# A helical minibinder against a UPF0102 protein

The starting design is a 93-residue minibinder that lays its helices 3 and 4 against the UPF0102 protein EPN37_09795 from a Chitinophagaceae bacterium. All structures here are predicted, and every change in binding is a computer model's assessment of them, not a measurement.

Target: MARHNDIGKVGEEIAAKHLQDKGFKILSRNWRIEKWEVDIIAEDNEERIFVEVKTRFSEDYGNPADAVTKKKQRYLISAANLYANQNNYEGKMRFDVVCVYLEKGKKAIVEHIEEAFY

Starting binder: ESFEEKYRRAERLVDDEIDSDDDDELSEEDRRYKRRAFRRIRRALEDGDIFLAFFLANQYRLRARKLPPRARRRFERIYDLLRPLFYAELRAQ

Predicted complex (target, then binder):
Amino acid sequence: MARHNDIGKVGEEIAAKHLQDKGFKILSRNWRIEKWEVDIIAEDNEERIFVEVKTRFSEDYGNPADAVTKKKQRYLISAANLYANQNNYEGKMRFDVVCVYLEKGKKAIVEHIEEAFY
Amino acid sequence: ESFEEKYRRAERLVDDEIDSDDDDELSEEDRRYKRRAFRRIRRALEDGDIFLAFFLANQYRLRARKLPPRARRRFERIYDLLRPLFYAELRAQ
């Protein structure tokens, strides 16, 4: 079995490829400022897109797809505000969620939720 | 001025904008857009969520660039007022 942090890294790679295949430009991966972090920051059609990657291993079958909690939404919003200030970015900002479902011996399934909140 | 005093001033400004019907430059559609925007900011402030309030103010400010200058200035005012509250709250984290 892959360890959980290795699964997360695989999920992020798959998410990044998915975004690139859709024509998104990847600006940053694992972006950090102080205690805030964002999995992927991308750009599409003059929008800055802050992406949360959720990775699931299918042997936990039966767990419902998790919504992004209010606490996590507030966290990501704070990170986006800080990113905009650090980079003098005054354009549109948007939050997406990419869910990656991994199953041994099968092709990964990707669910991309655009504008997941706000 | 204290954080709480600035916060109340932000709430008053938002309430004044929601109650305002004096912007003759706006279509009815644009007036509804403005009221909806400020009502959403008010709800975030009522919930104590300055991070969301500031984010909303910025996003509506950017979309308001299509509006007449007086309307745009109203969004700039709330943005400018919320900005120091955002950074104060951030440092408290």

On binder helix 3, F51 and F54 lie along the target helix carrying R74, S78 and N81, while F55 reaches the target's I77 and strand residues M93 and F95. The binder's L52 meets target Y118, Q59 hydrogen-bonds to the backbone of target M93, and L62 and R65 engage the target loop around E90. From helix 4, F86, Y87 and L90 cover the target's N81, L82, N85 and W36.

Each variant carries one mutation, always in the binder, and is compared with the baseline, the best design so far.

## Around the target's Y118, R74 and M93

If the binder undergoes L52N, its complex with the target is predicted to form far less readily. L52, on helix 3, rests against the ring of the target's Y118, whereas the asparagine variant yields no reliable binding pose. A shorter, polar side chain is probably a poor cover for that aromatic surface.

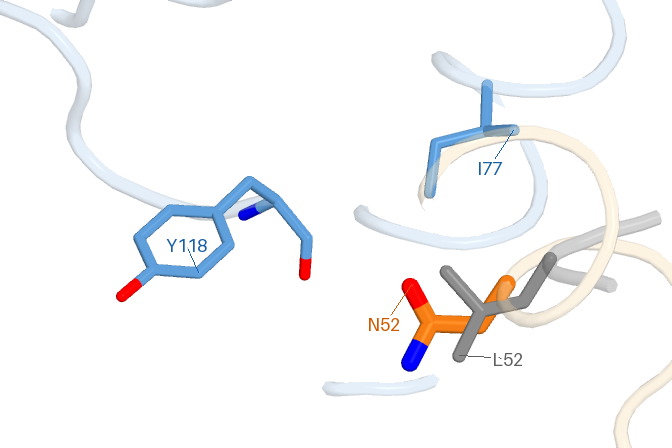
L52N beside the target's I77 and Y118, with the old side chain in gray, the new one in orange and target residues in blue. Here and below, any dashes link polar atoms that lie close in one sampled model; the text counts only contacts that most of the models share.

Next to the baseline, the L52R variant is predicted to bind worse. Again, the leucine contact with target Y118 gives way to an uncertain pose. The penalty is smaller than with asparagine, perhaps because arginine's long hydrocarbon stem retains some of leucine's character.

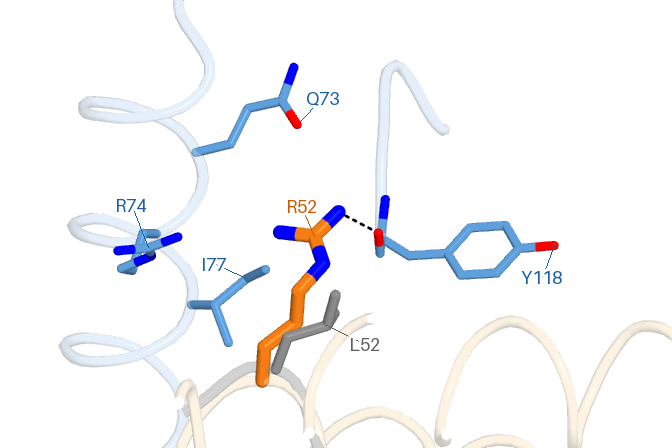
L52R with the target's Q73, R74, I77 and Y118.

Against the baseline, the E89S variant roughly ties on predicted affinity. Neither glutamate nor serine at this helix 4 position keeps a steady hold on the target, which may be why the charge is dispensable. Elsewhere, binder D49 gains a salt bridge to target R74, without a net benefit.

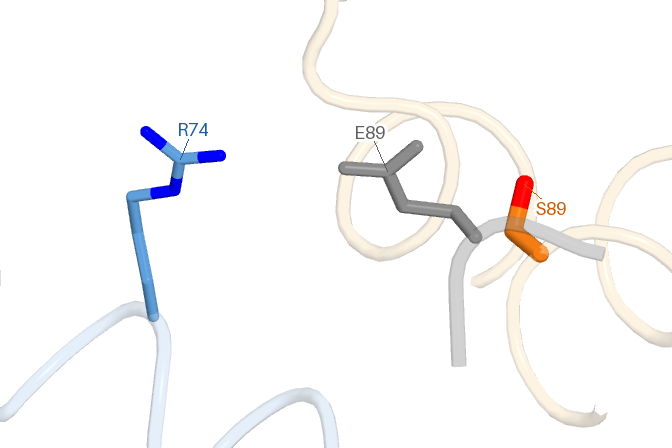
E89S with the target's R74.

As a variant of the baseline, N58V is predicted to be a weaker binder. N58, on helix 3, only grazes the target's M93, yet with valine the complex cannot be placed with confidence. So light a contact explains little. Valine cannot form side-chain hydrogen bonds and is an awkward fit in helices, and either could matter.

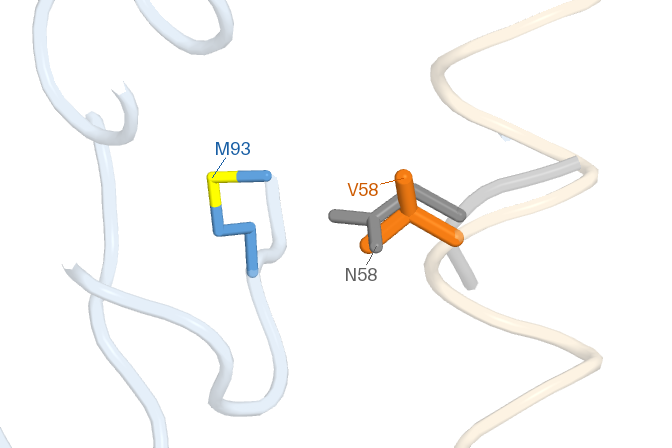
N58V with the target's M93.

D49V makes predicted binding much weaker. Binder D49 sits in the loop before helix 3, just brushing the target's R74, and the valine variant has no dependable pose. Removing a negative charge near an arginine may be costly. Aspartate also often caps the start of a helix, so the binder's own shape could suffer.

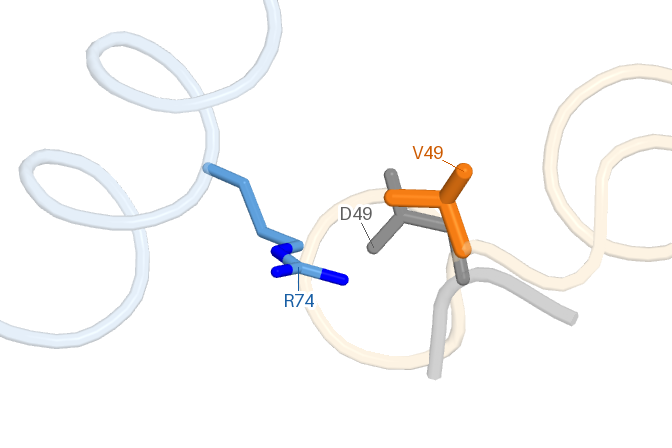
D49V with the target's R74.

## The binder's tail and the ends of helix 3

If the binder undergoes Q93F, its complex is expected to form about as readily. The terminal Q93 makes a backbone hydrogen bond with the target's K35, while phenylalanine leans on the neighboring W36 instead. Binder D49 also picks up a salt bridge to target K70. At a probably mobile chain end, one contact seems about as useful as another.

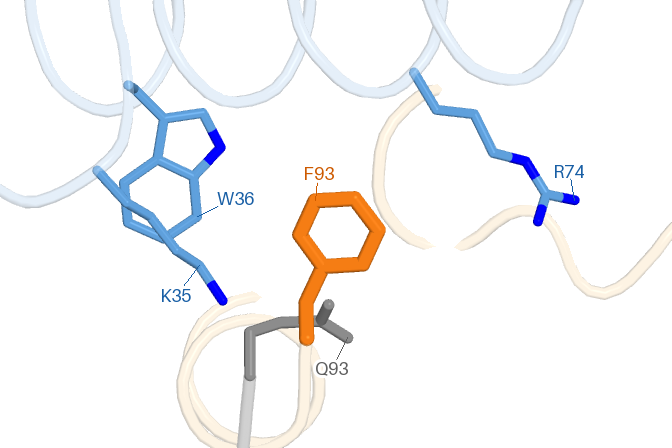
Q93F with the target's K35, W36 and R74.

Next to the baseline, the Q93R variant is predicted to bind about equally well. The hydrogen bond to target K35 is replaced by glancing contacts with W36 and S78, and the binder's D47 and D49 form salt bridges with target R74. Amide, aromatic and charged side chains all fare alike here, suggesting that the tail contributes little.

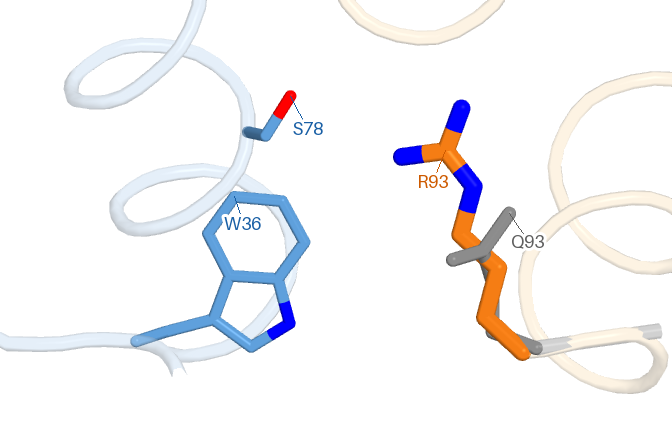
L-shaped or extended as modelled, the side chains of Q93R are shown with the target's W36 and S78, the old binder laid onto the new pose.

Against the baseline, the L52E variant loses heavily on predicted affinity. With glutamate replacing the leucine that covers target Y118, no trustworthy pose emerges. Neutral polar, positive and negative replacements have now all fallen short, so the likeliest common cause is the loss of a nonpolar side chain.

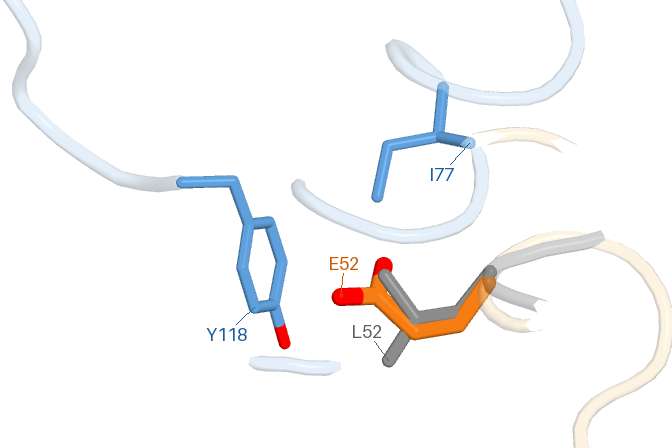
L52E with the target's I77 and Y118, the variant laid onto the earlier design's pose.

As a variant of the baseline, L62W is predicted to be a much stronger binder. On helix 3, L62 lies against the target's loop residues E90 and G91. Tryptophan spreads over G91 and K92, and its backbone hydrogen-bonds to that of E90. A broad ring plausibly suits this loop, since glycine leaves the backbone accessible and lysine offers a hydrocarbon stem.

The effects extend along the interface. Binder F55 gains contact with target A80 and a backbone hydrogen bond to N81, and binder D49 pairs with target R74. Meanwhile, binder F51 leaves target S78, and Q59 stops nestling against target M93. The whole helix may be seated a little differently.

L62W is carried forward. In this new baseline, binder N58 also hydrogen-bonds to target N81.

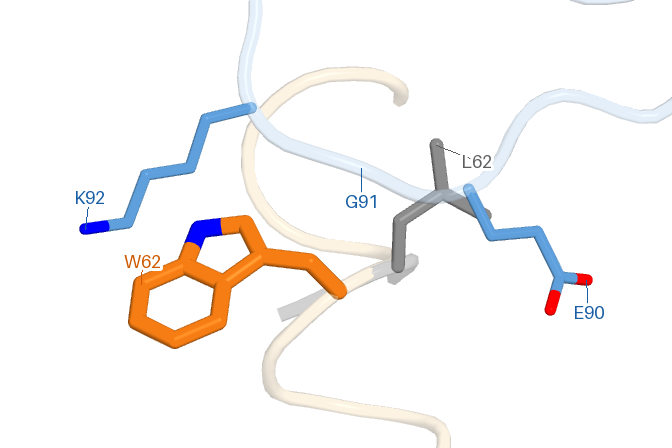
L62W with the target's E90, G91 and K92, the old binder laid onto the new pose.

## Helices 1 and 4

K6A makes predicted binding much weaker. Position 6, on helix 1, has no lasting target contact as either lysine or alanine. Even so, the binder's F55 loses its contact with target A80, and both F55 and N58 lose their hydrogen bonds to target N81, while Q59 returns to M93. Local contacts do not explain this, though an indirect shift in how the binder sits is possible.

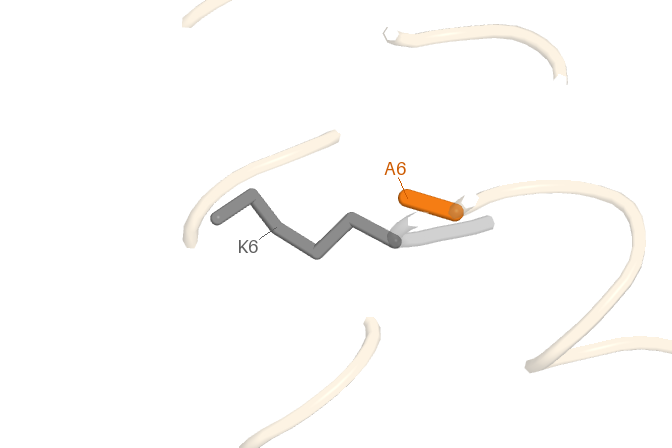
K6A, with no target residue close enough to be drawn.

If the binder undergoes F86I, its complex is predicted to form far less readily. The F86 ring on helix 4 spans the target's S78, N81 and L82, but isoleucine only skims N81. The binder's F55 and N58 again lose their links to A80 and N81. New contacts from F55 to target Y118, and from N58 and R61 to the target's loop backbone, do not compensate. Being hydrophobic seems insufficient here without the ring's reach.

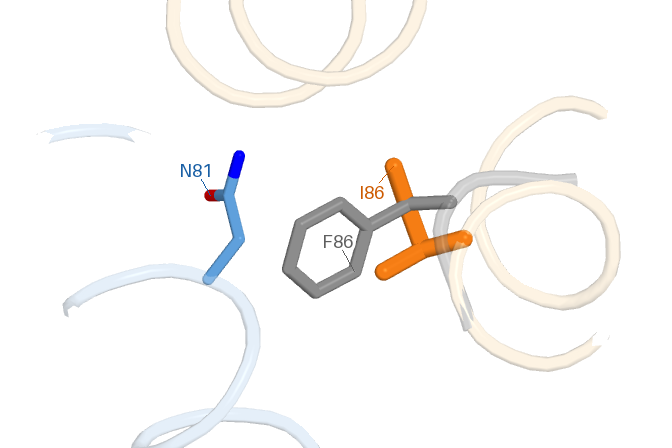
F86I with the target's N81, the old binder laid onto the new pose.

Next to the baseline, the R83K variant is predicted to bind far worse. Both side chains are positive, and both make only a slight contact with the target's N85 from helix 4. The same links from binder F55 and N58 to target A80 and N81 disappear, but nothing at position 83 itself shows why.

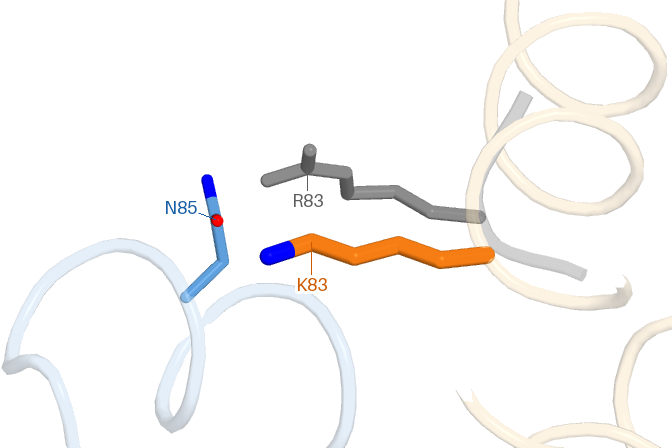
R83K with the target's N85.

Against the baseline, the L90H variant loses by a wide margin on predicted affinity. Like leucine, histidine on helix 4 touches the target's W36 and L82, and it adds a hydrogen bond to E34. Binder F51 gains target S78, and Q59 gains K92 and M93, yet the links from F55 and N58 to A80 and N81 are lost. A polar ring may sit badly on this greasy patch, so an extra hydrogen bond need not mean an improvement.

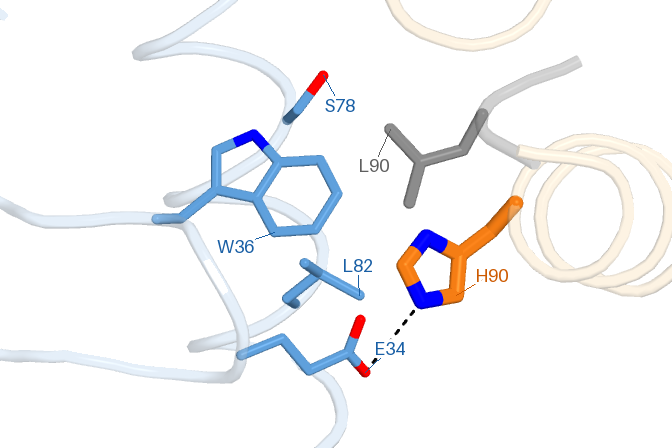
L90H with the target's E34, W36, S78 and L82.

## The middle of helix 3

As a variant of the baseline, F55M is predicted to be a much weaker binder. Phenylalanine lies among the target's I77, A80, M93 and F95. Methionine keeps the backbone hydrogen bond to N81 and most of these neighbors, but trades A80 for Y118. A slim, flexible chain probably fills this hydrophobic site less well than a rigid ring.

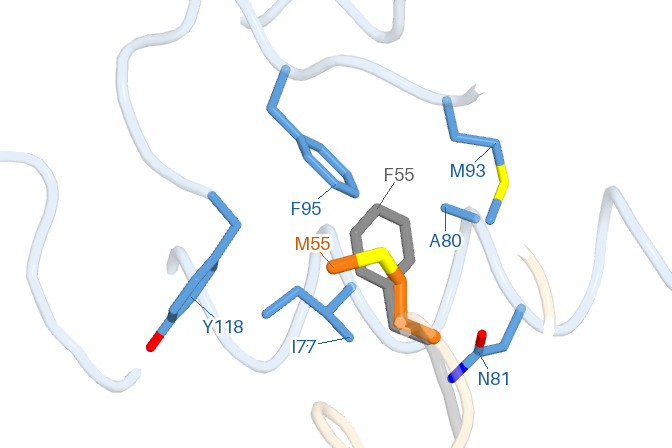
F55M with the target's I77, A80, N81, M93, F95 and Y118.

N58M makes predicted binding much weaker. Asparagine hydrogen-bonds to the target's N81 and rests against M93, whereas methionine touches both without that bond. Binder F55 loses its links to A80 and N81, R61 no longer lies against target E90, and R63 comes near the like-charged target K92. Taken with N58V on the earlier baseline, this suggests that the position prefers a small polar side chain.

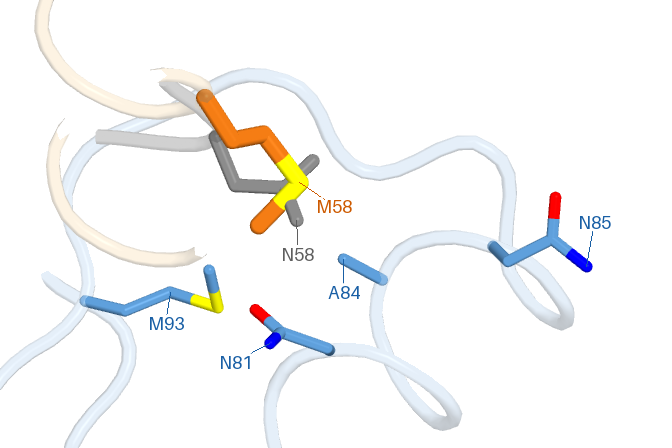
N58M with the target's N81, A84, N85 and M93.

If the binder undergoes F54W, its complex is expected to form far less readily. Phenylalanine covers the target's N81 and N85, while tryptophan keeps only N81. The neighboring F55 and N58 lose their links to A80 and N81, and Q59 moves back against M93. The larger ring may be too bulky to let the helices settle together.

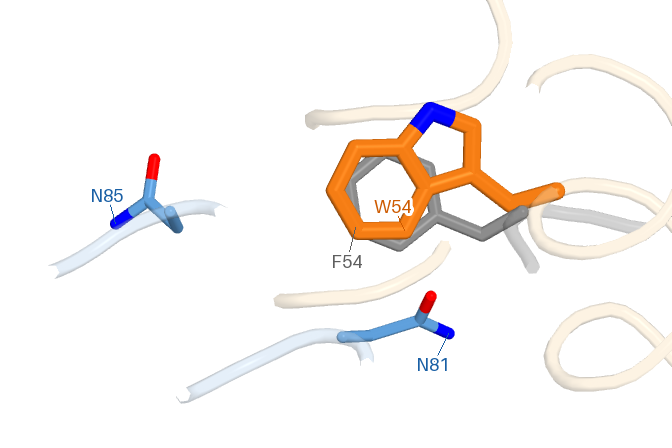
F54W with the target's N81 and N85.

## The periphery

Next to the baseline, the Y79K variant is predicted to bind far worse. Y79, on helix 4, lightly touches the target's N85, and lysine makes no stable contact. Once more, binder F55 and N58 lose their links to A80 and N81 as Q59 regains M93. The tyrosine's faint contact hardly accounts for so large a drop, though its ring might support neighboring binder residues.

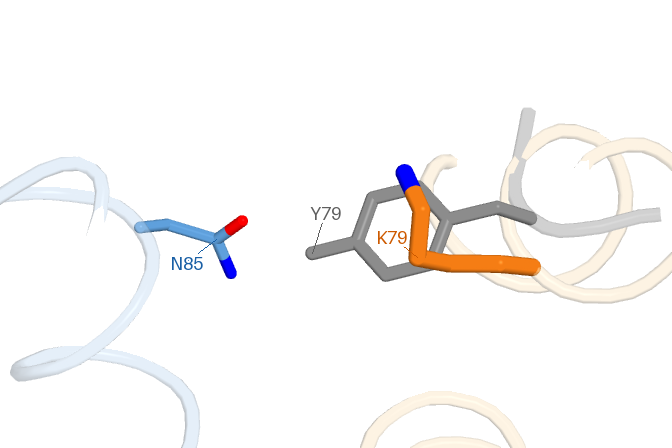
Y79K with the target's N85.

Against the baseline, the A37R variant wins on predicted affinity. Position 37 lies on helix 2, and neither alanine nor arginine keeps a steady contact with the target. The contacts leave this gain unexplained, and an effect on the binder's own fold or charge is only a guess. A37R is carried forward.

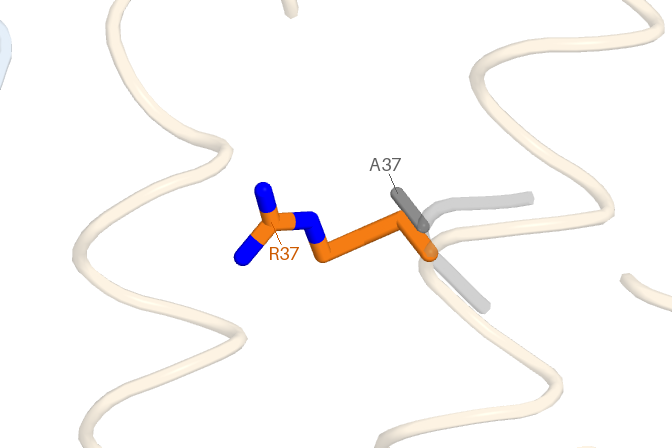
A37R, with no target residue close enough to be drawn.

## What this target wants from a binder

The best design overall combines L62W and A37R. Its interface is modelled with confidence, and it is predicted to bind far better than the starting design.

Final binder: ESFEEKYRRAERLVDDEIDSDDDDELSEEDRRYKRRRFRRIRRALEDGDIFLAFFLANQYRWRARKLPPRARRRFERIYDLLRPLFYAELRAQ

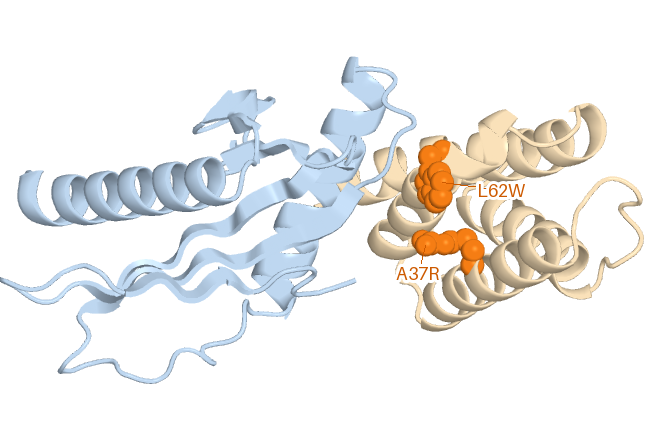
The whole final complex, with the target in pale blue, the binder in pale orange and the side chains of L62W and A37R as orange spheres.

The predictions favor an interface built on aromatic side chains of particular sizes. On the binder, that means phenylalanine at 55 for the target's I77, A80, M93 and F95, phenylalanines at 54 and 86 beside target N81, and tryptophan at 62 across the target's G91 and K92. Leucine is favored at 52 against target Y118, and at 90 against W36 and L82.

The favored polar residues are binder N58, bonding to target N81, and binder D49, facing target R74. The links from F55 and N58 to A80 and N81 recur as casualties in poorer variants, so they are worth watching, although they may be a sign of good seating more than its cause.

The predictions argue against polar replacements at 52 or 90, nonpolar ones at 49 or 58, giving up the ring at 55 or 86, and enlarging it at 54. Binder positions 89 and 93 tolerate the changes tried. Little contact is no guarantee of freedom, however: K6, Y79, R83 and R37 are all favored over the alternatives tested, for reasons the contacts do not reveal.